# Editing a nanobody against glycine cleavage system H protein

The target is a bacterial glycine cleavage system H protein, a small carrier that shuttles intermediates during glycine breakdown. The site addressed here spans loops, strands and helices, mixing hydrophobic patches with acidic side chains.

Target sequence: MTPTDLRYSMTHEWARPEGDVVTMGITDFAVAQLGDIVFLELPMPGKMVTKDAPLGVIESVKAAVDLNSPITGEIVETNKAVTENFDLLTGEPYAGGWMVKIKVSEPAEIEQLMDAKAYDTFTQSQAH

Starting nanobody: EVQLVESGGGQVETGGSLRLSCQASGSLSSLYIVAWFRQRPGKEREFVATINILNGITTYGSSVKGRFTISRDNAKSTVYLQMNSLKPEDTAVYYCYANGFLFRSWGQGTQVTVSS

Backbone model:
Amino acid sequence: MTPTDLRYSMTHEWARPEGDVVTMGITDFAVAQLGDIVFLELPMPGKMVTKDAPLGVIESVKAAVDLNSPITGEIVETNKAVTENFDLLTGEPYAGGWMVKIKVSEPAEIEQLMDAKAYDTFTQSQAH
Amino acid sequence: EVQLVESGGGQVETGGSLRLSCQASGSLSSLYIVAWFRQRPGKEREFVATINILNGITTYGSSVKGRFTISRDNAKSTVYLQMNSLKPEDTAVYYCYANGFLFRSWGQGTQVTVSS
């Protein structure tokens, strides 16, 4: 369930590092907790983002929450398709449900993210 | 929902210091991230600093790094922003922000004015 090759934040963003670029989205756990998604706003390429600071907004029928960046850097690509089709997010949160790609400014920040085992332990403490 | 109340704003001369406080209505342990943002005159709200409540890791905006320090006091349910070496460009309304499981909250802001 939790991909073992990704890194995870406590606010439920996943990160896939590939060279100096990180792809991010939200986990299947976050998708399940949000329920029916009704709105998703993502930043445009060129925007500077900071680890643990808001970069976008996701809303469901239950809640509106911020998406927080897992890493500090510059947005270089934004997945317009996921903002137009939430089935990509709910069906493929780690694939077609990716949200942005970030050119990394602080590579050491990747080591601060949880691995899959740590993330699973974390979500078990949050689940009800 | 957590309520956030900022305090500590005011007027200070260039080179001076201020400490802002953000008091949460409940325990900080229910939060993931607490952050400071600011809105300078005629500008969009911008990121200043954040603290991750679980692990204590802090992150700063480039314009304030080395001058500002975010910290917390769990017993008082309060997060602080220590602002040193203040410049006129730091004049803004400063907002506290927090999130947690399925919620986010903003304070109402506190004015900081740095005079020449």

Numbering runs sequentially along each chain rather than by an antibody scheme. At the start, the binder's CDR1 and CDR2 loops meet target M10, D52 and F122, its framework covers target A53 and P54, and its CDR3 reaches target F29, Q33, L34 and D66. All structures and binding outcomes here come from computation, not experiment.

## 1. I33K + N52R

The starting nanobody is the first running best. This variant puts positive charges in place of binder I33, which touches target D52, and binder N52, which touches target M10. Predicted affinity falls, and the edits are dropped. The complex cannot be modelled reliably, so there is no evidence that either charge pairs with the nearby aspartate.

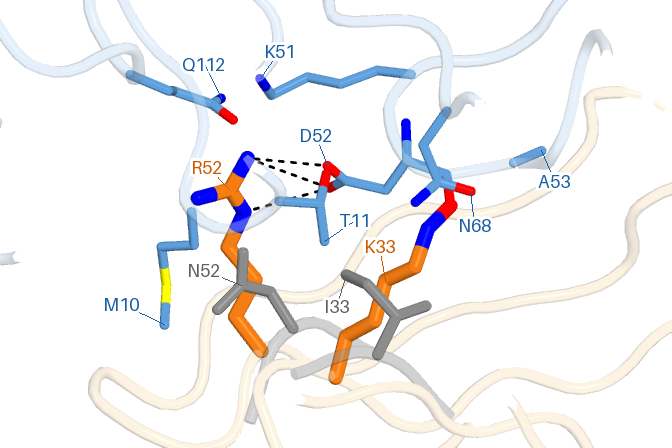
I33K + N52R near target M10, T11 and D52, with old side chains in gray, new ones in orange and target residues in blue. The close-ups each come from a single predicted structure, whose polar contacts are dashed; the description keeps to bonds found in a majority of the models.

## 2. I57L + Y97W

Binder I57 rests against target Q112, while binder Y97 lies on target P54 and hydrogen-bonds to target D66. With leucine and tryptophan in their places, the variant underperforms in silico and is set aside. Its binding geometry is uncertain. Tryptophan is bulkier than tyrosine and lacks the hydroxyl, which may cost the hydrogen bond, but I57L could also contribute.

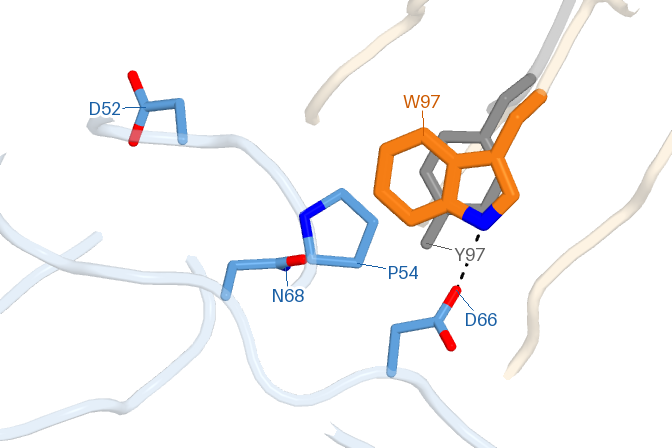
Y97W beside target P54, D66 and N68.

## 3. Y97Q + L102G

Glutamine replaces binder Y97, the partner of target P54 and D66, and glycine replaces binder L102, which contacts target Q33 and L34. The result is expected to be a weaker binder and is not kept. No dependable pose emerges. Removing an aromatic ring and a leucine side chain plausibly leaves CDR3 with less surface to bury.

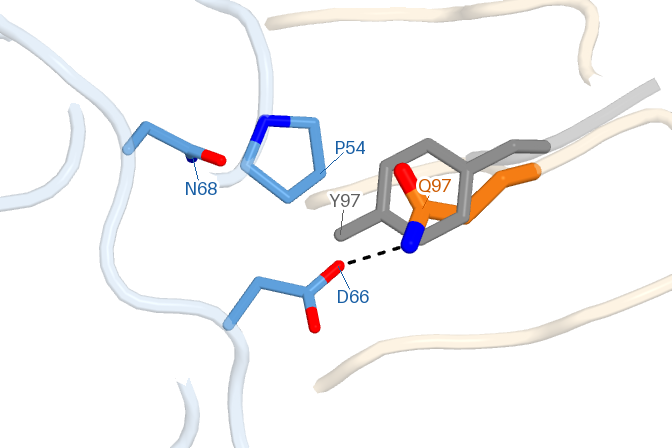
Y97Q with target P54, D66 and N68.

## 4. I33K

Binder I33, next to target D52, now becomes lysine with no accompanying edit. This is computed to be unfavorable, so isoleucine stays. Although the new contacts are unresolved, I33K alone is enough to lower predicted affinity, which means variant 1 says little about N52R. A compact side chain may fit here better than a long one whose charge is costly to remove from water.

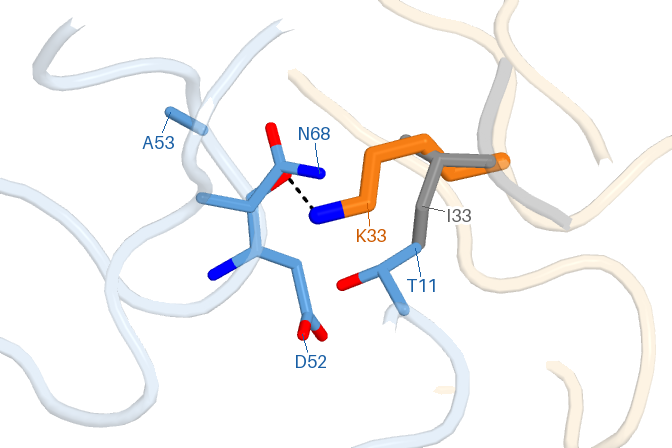
I33K among target T11, D52, A53 and N68.

## 5. S30T

Binder S30 in CDR1 has no consistent contact with the target, and threonine adds a methyl group to it. The edit is predicted to be harmless but brings no gain, leaving the running best as it is. The threonine also finds no steady partner. Elsewhere, binder L102 loses target L34 and binder R104 loses target V65, with no evident cost.

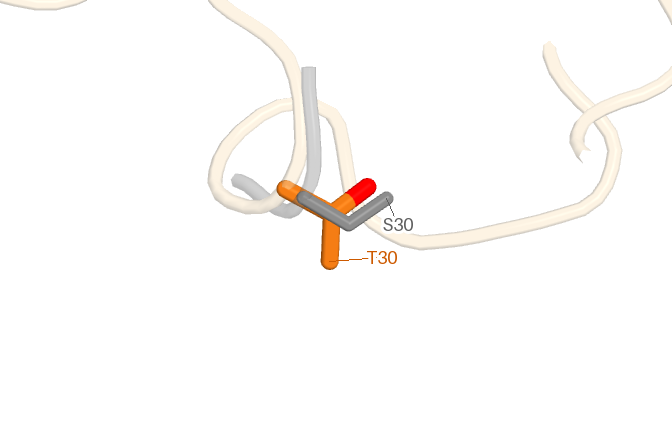
S30T, with no target residue near enough to be drawn.

## 6. N52Q + L54M

Both edits lie in CDR2, where binder N52 touches target M10 and binder L54 touches target M10 and F122. Predicted affinity rises sharply, and this variant becomes the running best.

Binder Q52 keeps the contact with target M10 and adds a hydrogen bond to target D52, while binder M54 lies against target F122. Glutamine's extra methylene probably brings its neutral amide within reach of the carboxylate, and flexible methionine may adapt well to the aromatic ring. Neither edit is tested alone, so the gain belongs to the pair.

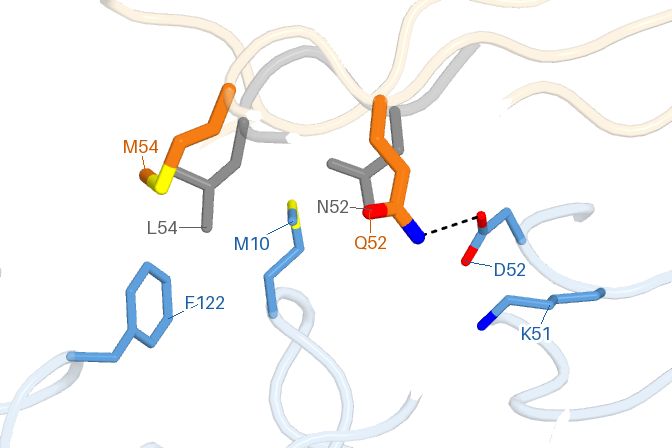
N52Q + L54M with target M10, K51, D52 and F122.

## 7. Y32T + N99S

In the new running best, binder Y32 contacts target M10, T11 and F122 and hydrogen-bonds to target Q126. Binder N99 only grazes target T11 and N68. Shortening both side chains is predicted to be harmful, and neither edit is retained.

Binder T32 still meets target M10 and T11 but no longer reaches F122 or Q126. Binder S99 remains peripheral, and binder F101 loses target F29. The lost reach of tyrosine is a likely cause, though N99S cannot be excluded.

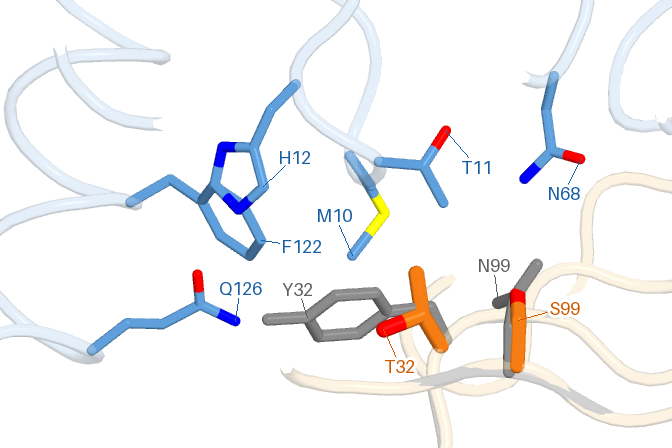
Y32T + N99S near target M10, T11, N68, F122 and Q126.

## 8. T50K

Binder T50 in CDR2 sits against target D52, and lysine puts an opposite charge beside that acid. The variant is expected to be a much weaker binder and is discarded. It yields no trustworthy structure. One interpretation is that a space suited to threonine cannot hold lysine: a salt bridge needs suitable distance and direction as well as opposite charges.

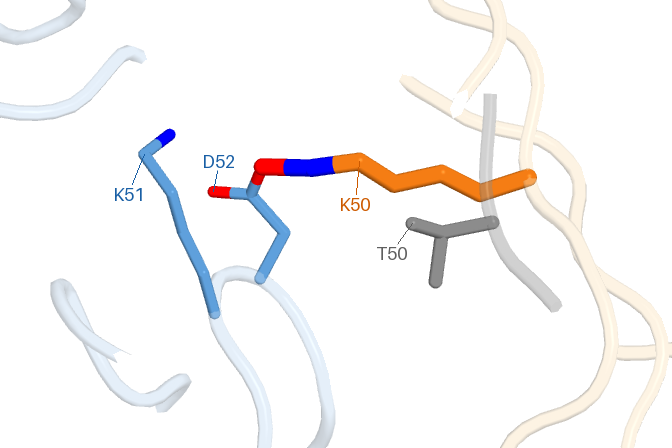
Binder edit T50K beside target K51 and D52.

## 9. I33K + F101T

Lysine again replaces binder I33 beside target D52, while threonine replaces binder F101, which contacts target F29, Q33 and H128. The pair underperforms severely in silico and is rejected. The binder's placement is unclear. Losing the phenyl ring probably sacrifices hydrophobic packing, but I33K is unfavorable by itself in the starting design, so the share due to F101T is unknown.

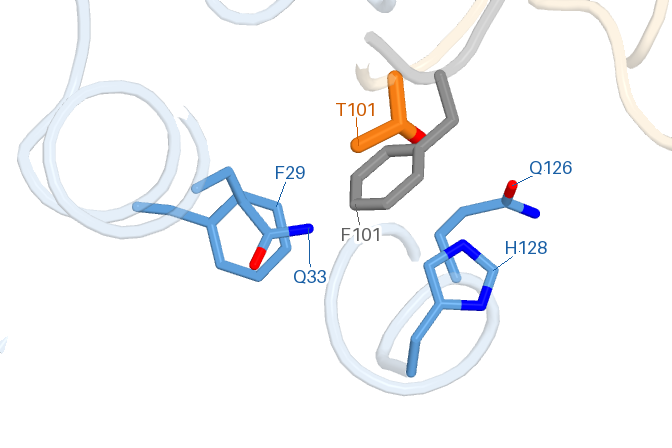
F101T with target F29, Q33, Q126 and H128.

## 10. N99D + L102I

Binder N99, in glancing contact with target T11 and N68, becomes aspartate. Binder L102, against target Q33 and L34, becomes isoleucine. Predicted affinity falls steeply, and the running best stands. Without a reliable model, the reasons are conjectural. Aspartate brings negative charge toward an already acidic site, and isoleucine's branch near the backbone could reshape CDR3.

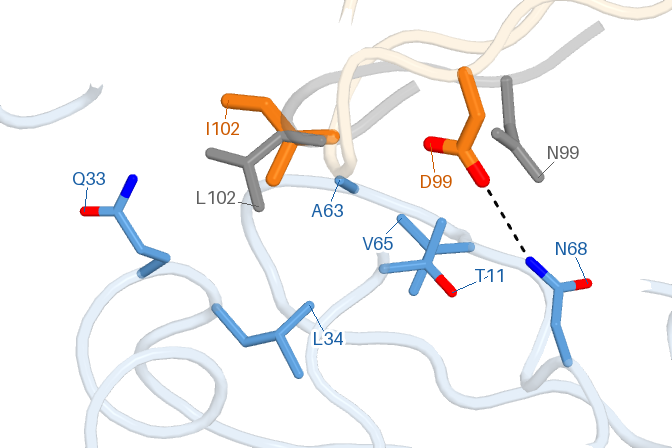
N99D + L102I among target T11, Q33, L34 and N68.

## 11. I33Y + Y97K

This variant places a ring at binder I33, beside target D52, and a lysine at binder Y97, which engages target P54 and D66. The combination is computed to be highly unfavorable and is not adopted. Its contacts cannot be assigned. Tyrosine may be too large for position 33, and lysine may be a poor substitute for a flat ring against proline.

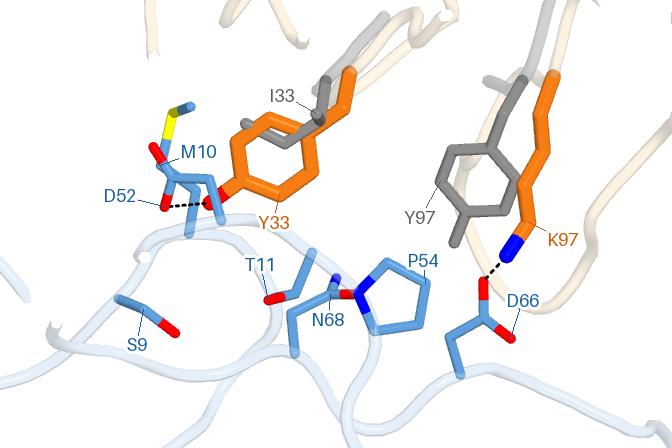
I33Y + Y97K near target T11, D52, P54 and D66.

## 12. T50R + F101I

Arginine replaces binder T50 next to target D52, and isoleucine replaces binder F101 next to target F29, Q33 and H128. Together they are predicted to be very harmful, so both are dropped. The modelling settles on no clear arrangement. Arginine could crowd position 50, as suggested for lysine, while isoleucine lacks phenylalanine's broad face.

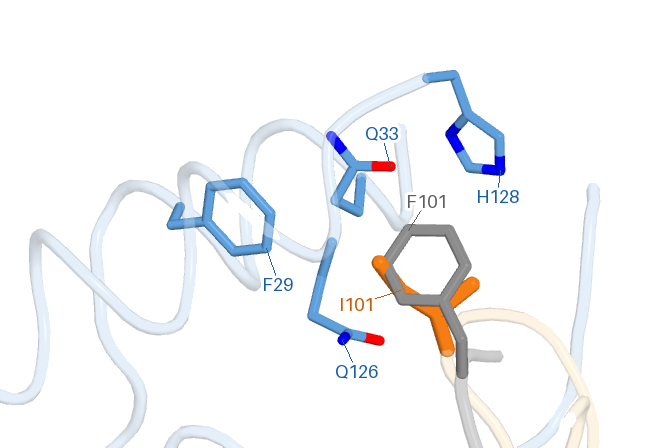
F101I with target F29, Q33, Q126 and H128.

## 13. F101E + L102F

Binder F101 and L102 between them cover target F29, Q33, L34 and H128. With glutamate and phenylalanine at these positions, the nanobody is expected to be a far weaker binder, and the running best is unchanged. No credible pose is available. Burying a carboxylate where a ring sat would be costly, and a new ring one position along may not fit.

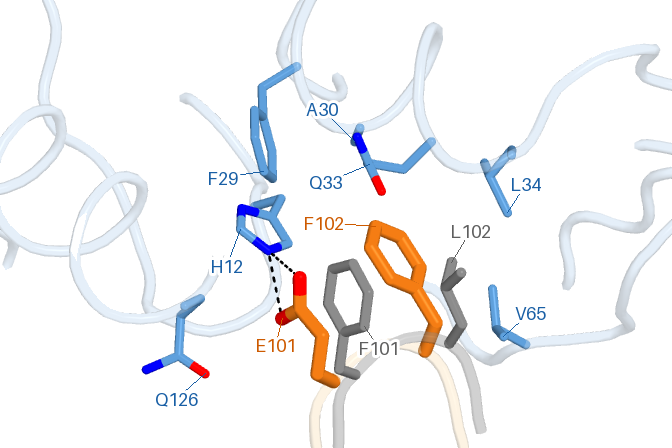
F101E + L102F among target H12, F29, Q33, L34 and V65.

## 14. L102V

Binder L102, which touches target Q33 and L34, is shortened to valine. Predicted affinity falls a long way, and leucine is retained.

Binder V102 leaves those partners and merely brushes target A63 and V65. Its neighbor F101 shifts too, losing target F29 and gaining target H12 and A30. This single edit suggests that leucine's length and branching help seat CDR3, a reading consistent with the variants carrying glycine, isoleucine or phenylalanine here.

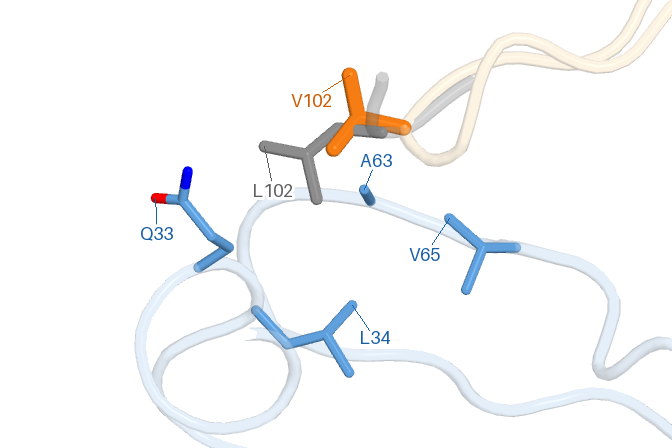
L102V with target Q33, L34, A63 and V65.

## 15. Y32K

Lysine takes the place of binder Y32, which spans target M10, T11, F122 and Q126. The edit is computed to be strongly unfavorable and is not carried forward. Where the lysine would sit is uncertain. It has length, but presumably cannot reproduce the packing of a rigid ring and may bring charge too close to hydrophobic residues.

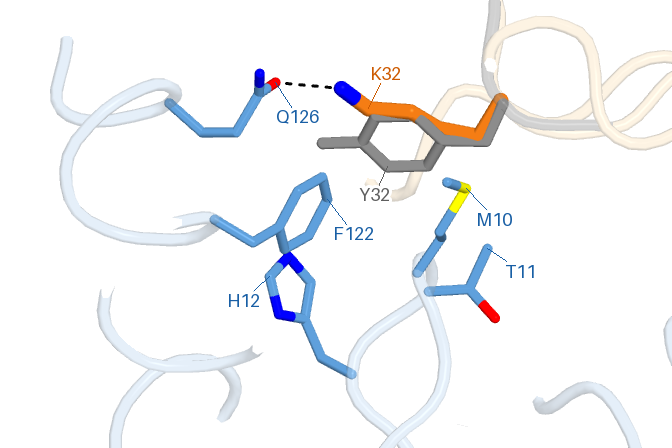
Y32K near target M10, T11, F122 and Q126.

## 16. Y32N + T50Y

Asparagine replaces binder Y32, the hydrogen-bond partner of target Q126, and tyrosine replaces binder T50 beside target D52. The variant underperforms by a wide margin in silico and is set aside. There is no dependable structure to explain why. Either ring loss at position 32 or added bulk at position 50 would fit the earlier results.

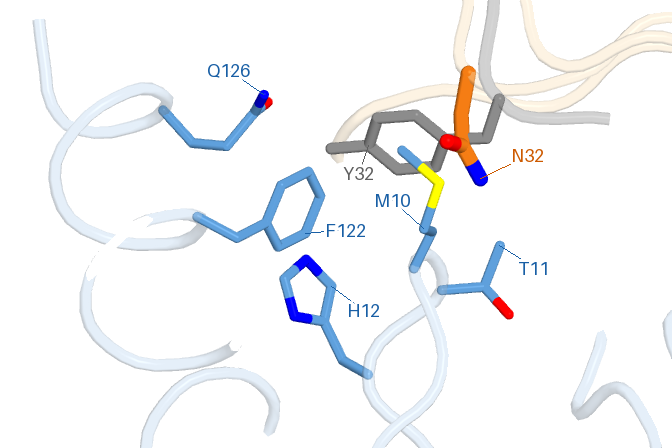
Y32N near target M10, T11, F122 and Q126.

## 17. L31N

Binder L31 in CDR1 makes no lasting contact with the target, and asparagine gives it a polar side chain of similar size. The edit is predicted to be helpful and joins N52Q + L54M in the running best.

Binder N31 now touches target F122, while binder Y32 loses target M10, T11 and F122. In CDR3, binder F101 gains target H12, A30 and L34. Changes this widespread suggest that the nanobody settles somewhat differently, so the new contact at position 31 may be only part of the explanation.

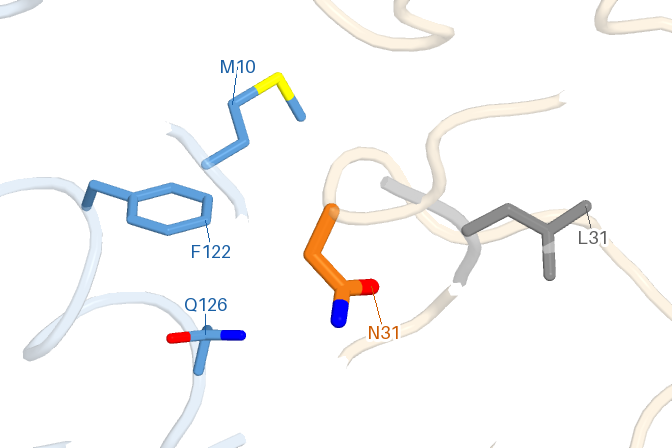
L31N near target M10, F122 and Q126, with the old binder laid onto the new pose.

## The resulting design

The overall best carries L31N + N52Q + L54M. It is expected to be a much stronger binder than the starting nanobody, and its interface is modelled with confidence.

Final sequence: EVQLVESGGGQVETGGSLRLSCQASGSLSSNYIVAWFRQRPGKEREFVATIQIMNGITTYGSSVKGRFTISRDNAKSTVYLQMNSLKPEDTAVYYCYANGFLFRSWGQGTQVTVSS

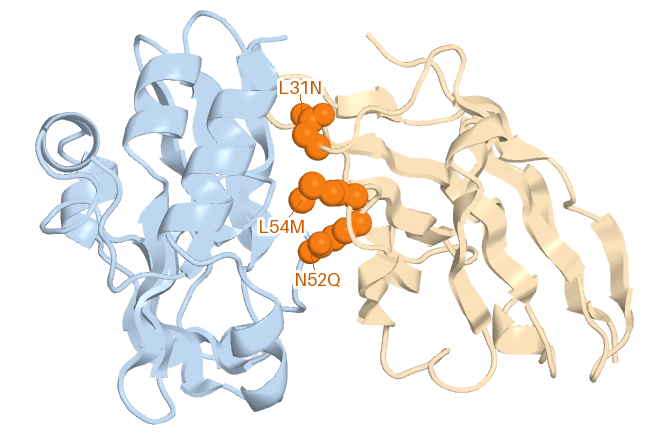
The whole final complex, with the target in pale blue, the binder in pale orange and the side chains of L31N + N52Q + L54M as orange spheres.

## What this target wants from a binder

Around target D52, the predictions favor compact, uncharged binder residues, I33 and T50, with Q52 supplying a hydrogen bond. Binder M54, tested only together with Q52, covers target M10 and F122, and the small amide N31 is preferred to leucine beside that ring.

In CDR3, the predictions favor Y97 for a hydrogen bond to target D66, aromatic F101 against target H12, A30, Q33, L34 and V65, and leucine at position 102 beside target Q33. The evidence for Y97 and F101 comes only from combined edits, as does that for binder I57 against target Q112. Binder R104 forms a modelled salt bridge with target D66, and binder F37, F47 and T59 cover the target loop from T50 to P54, though these positions are never varied.

The predictions argue against long or bulky side chains at binder positions 33 and 50, even positive ones facing an acid, and against treating other hydrophobic residues as equivalent to L102. Replacing binder Y32 also looks risky, although it is tested only before L31N loosens its contacts.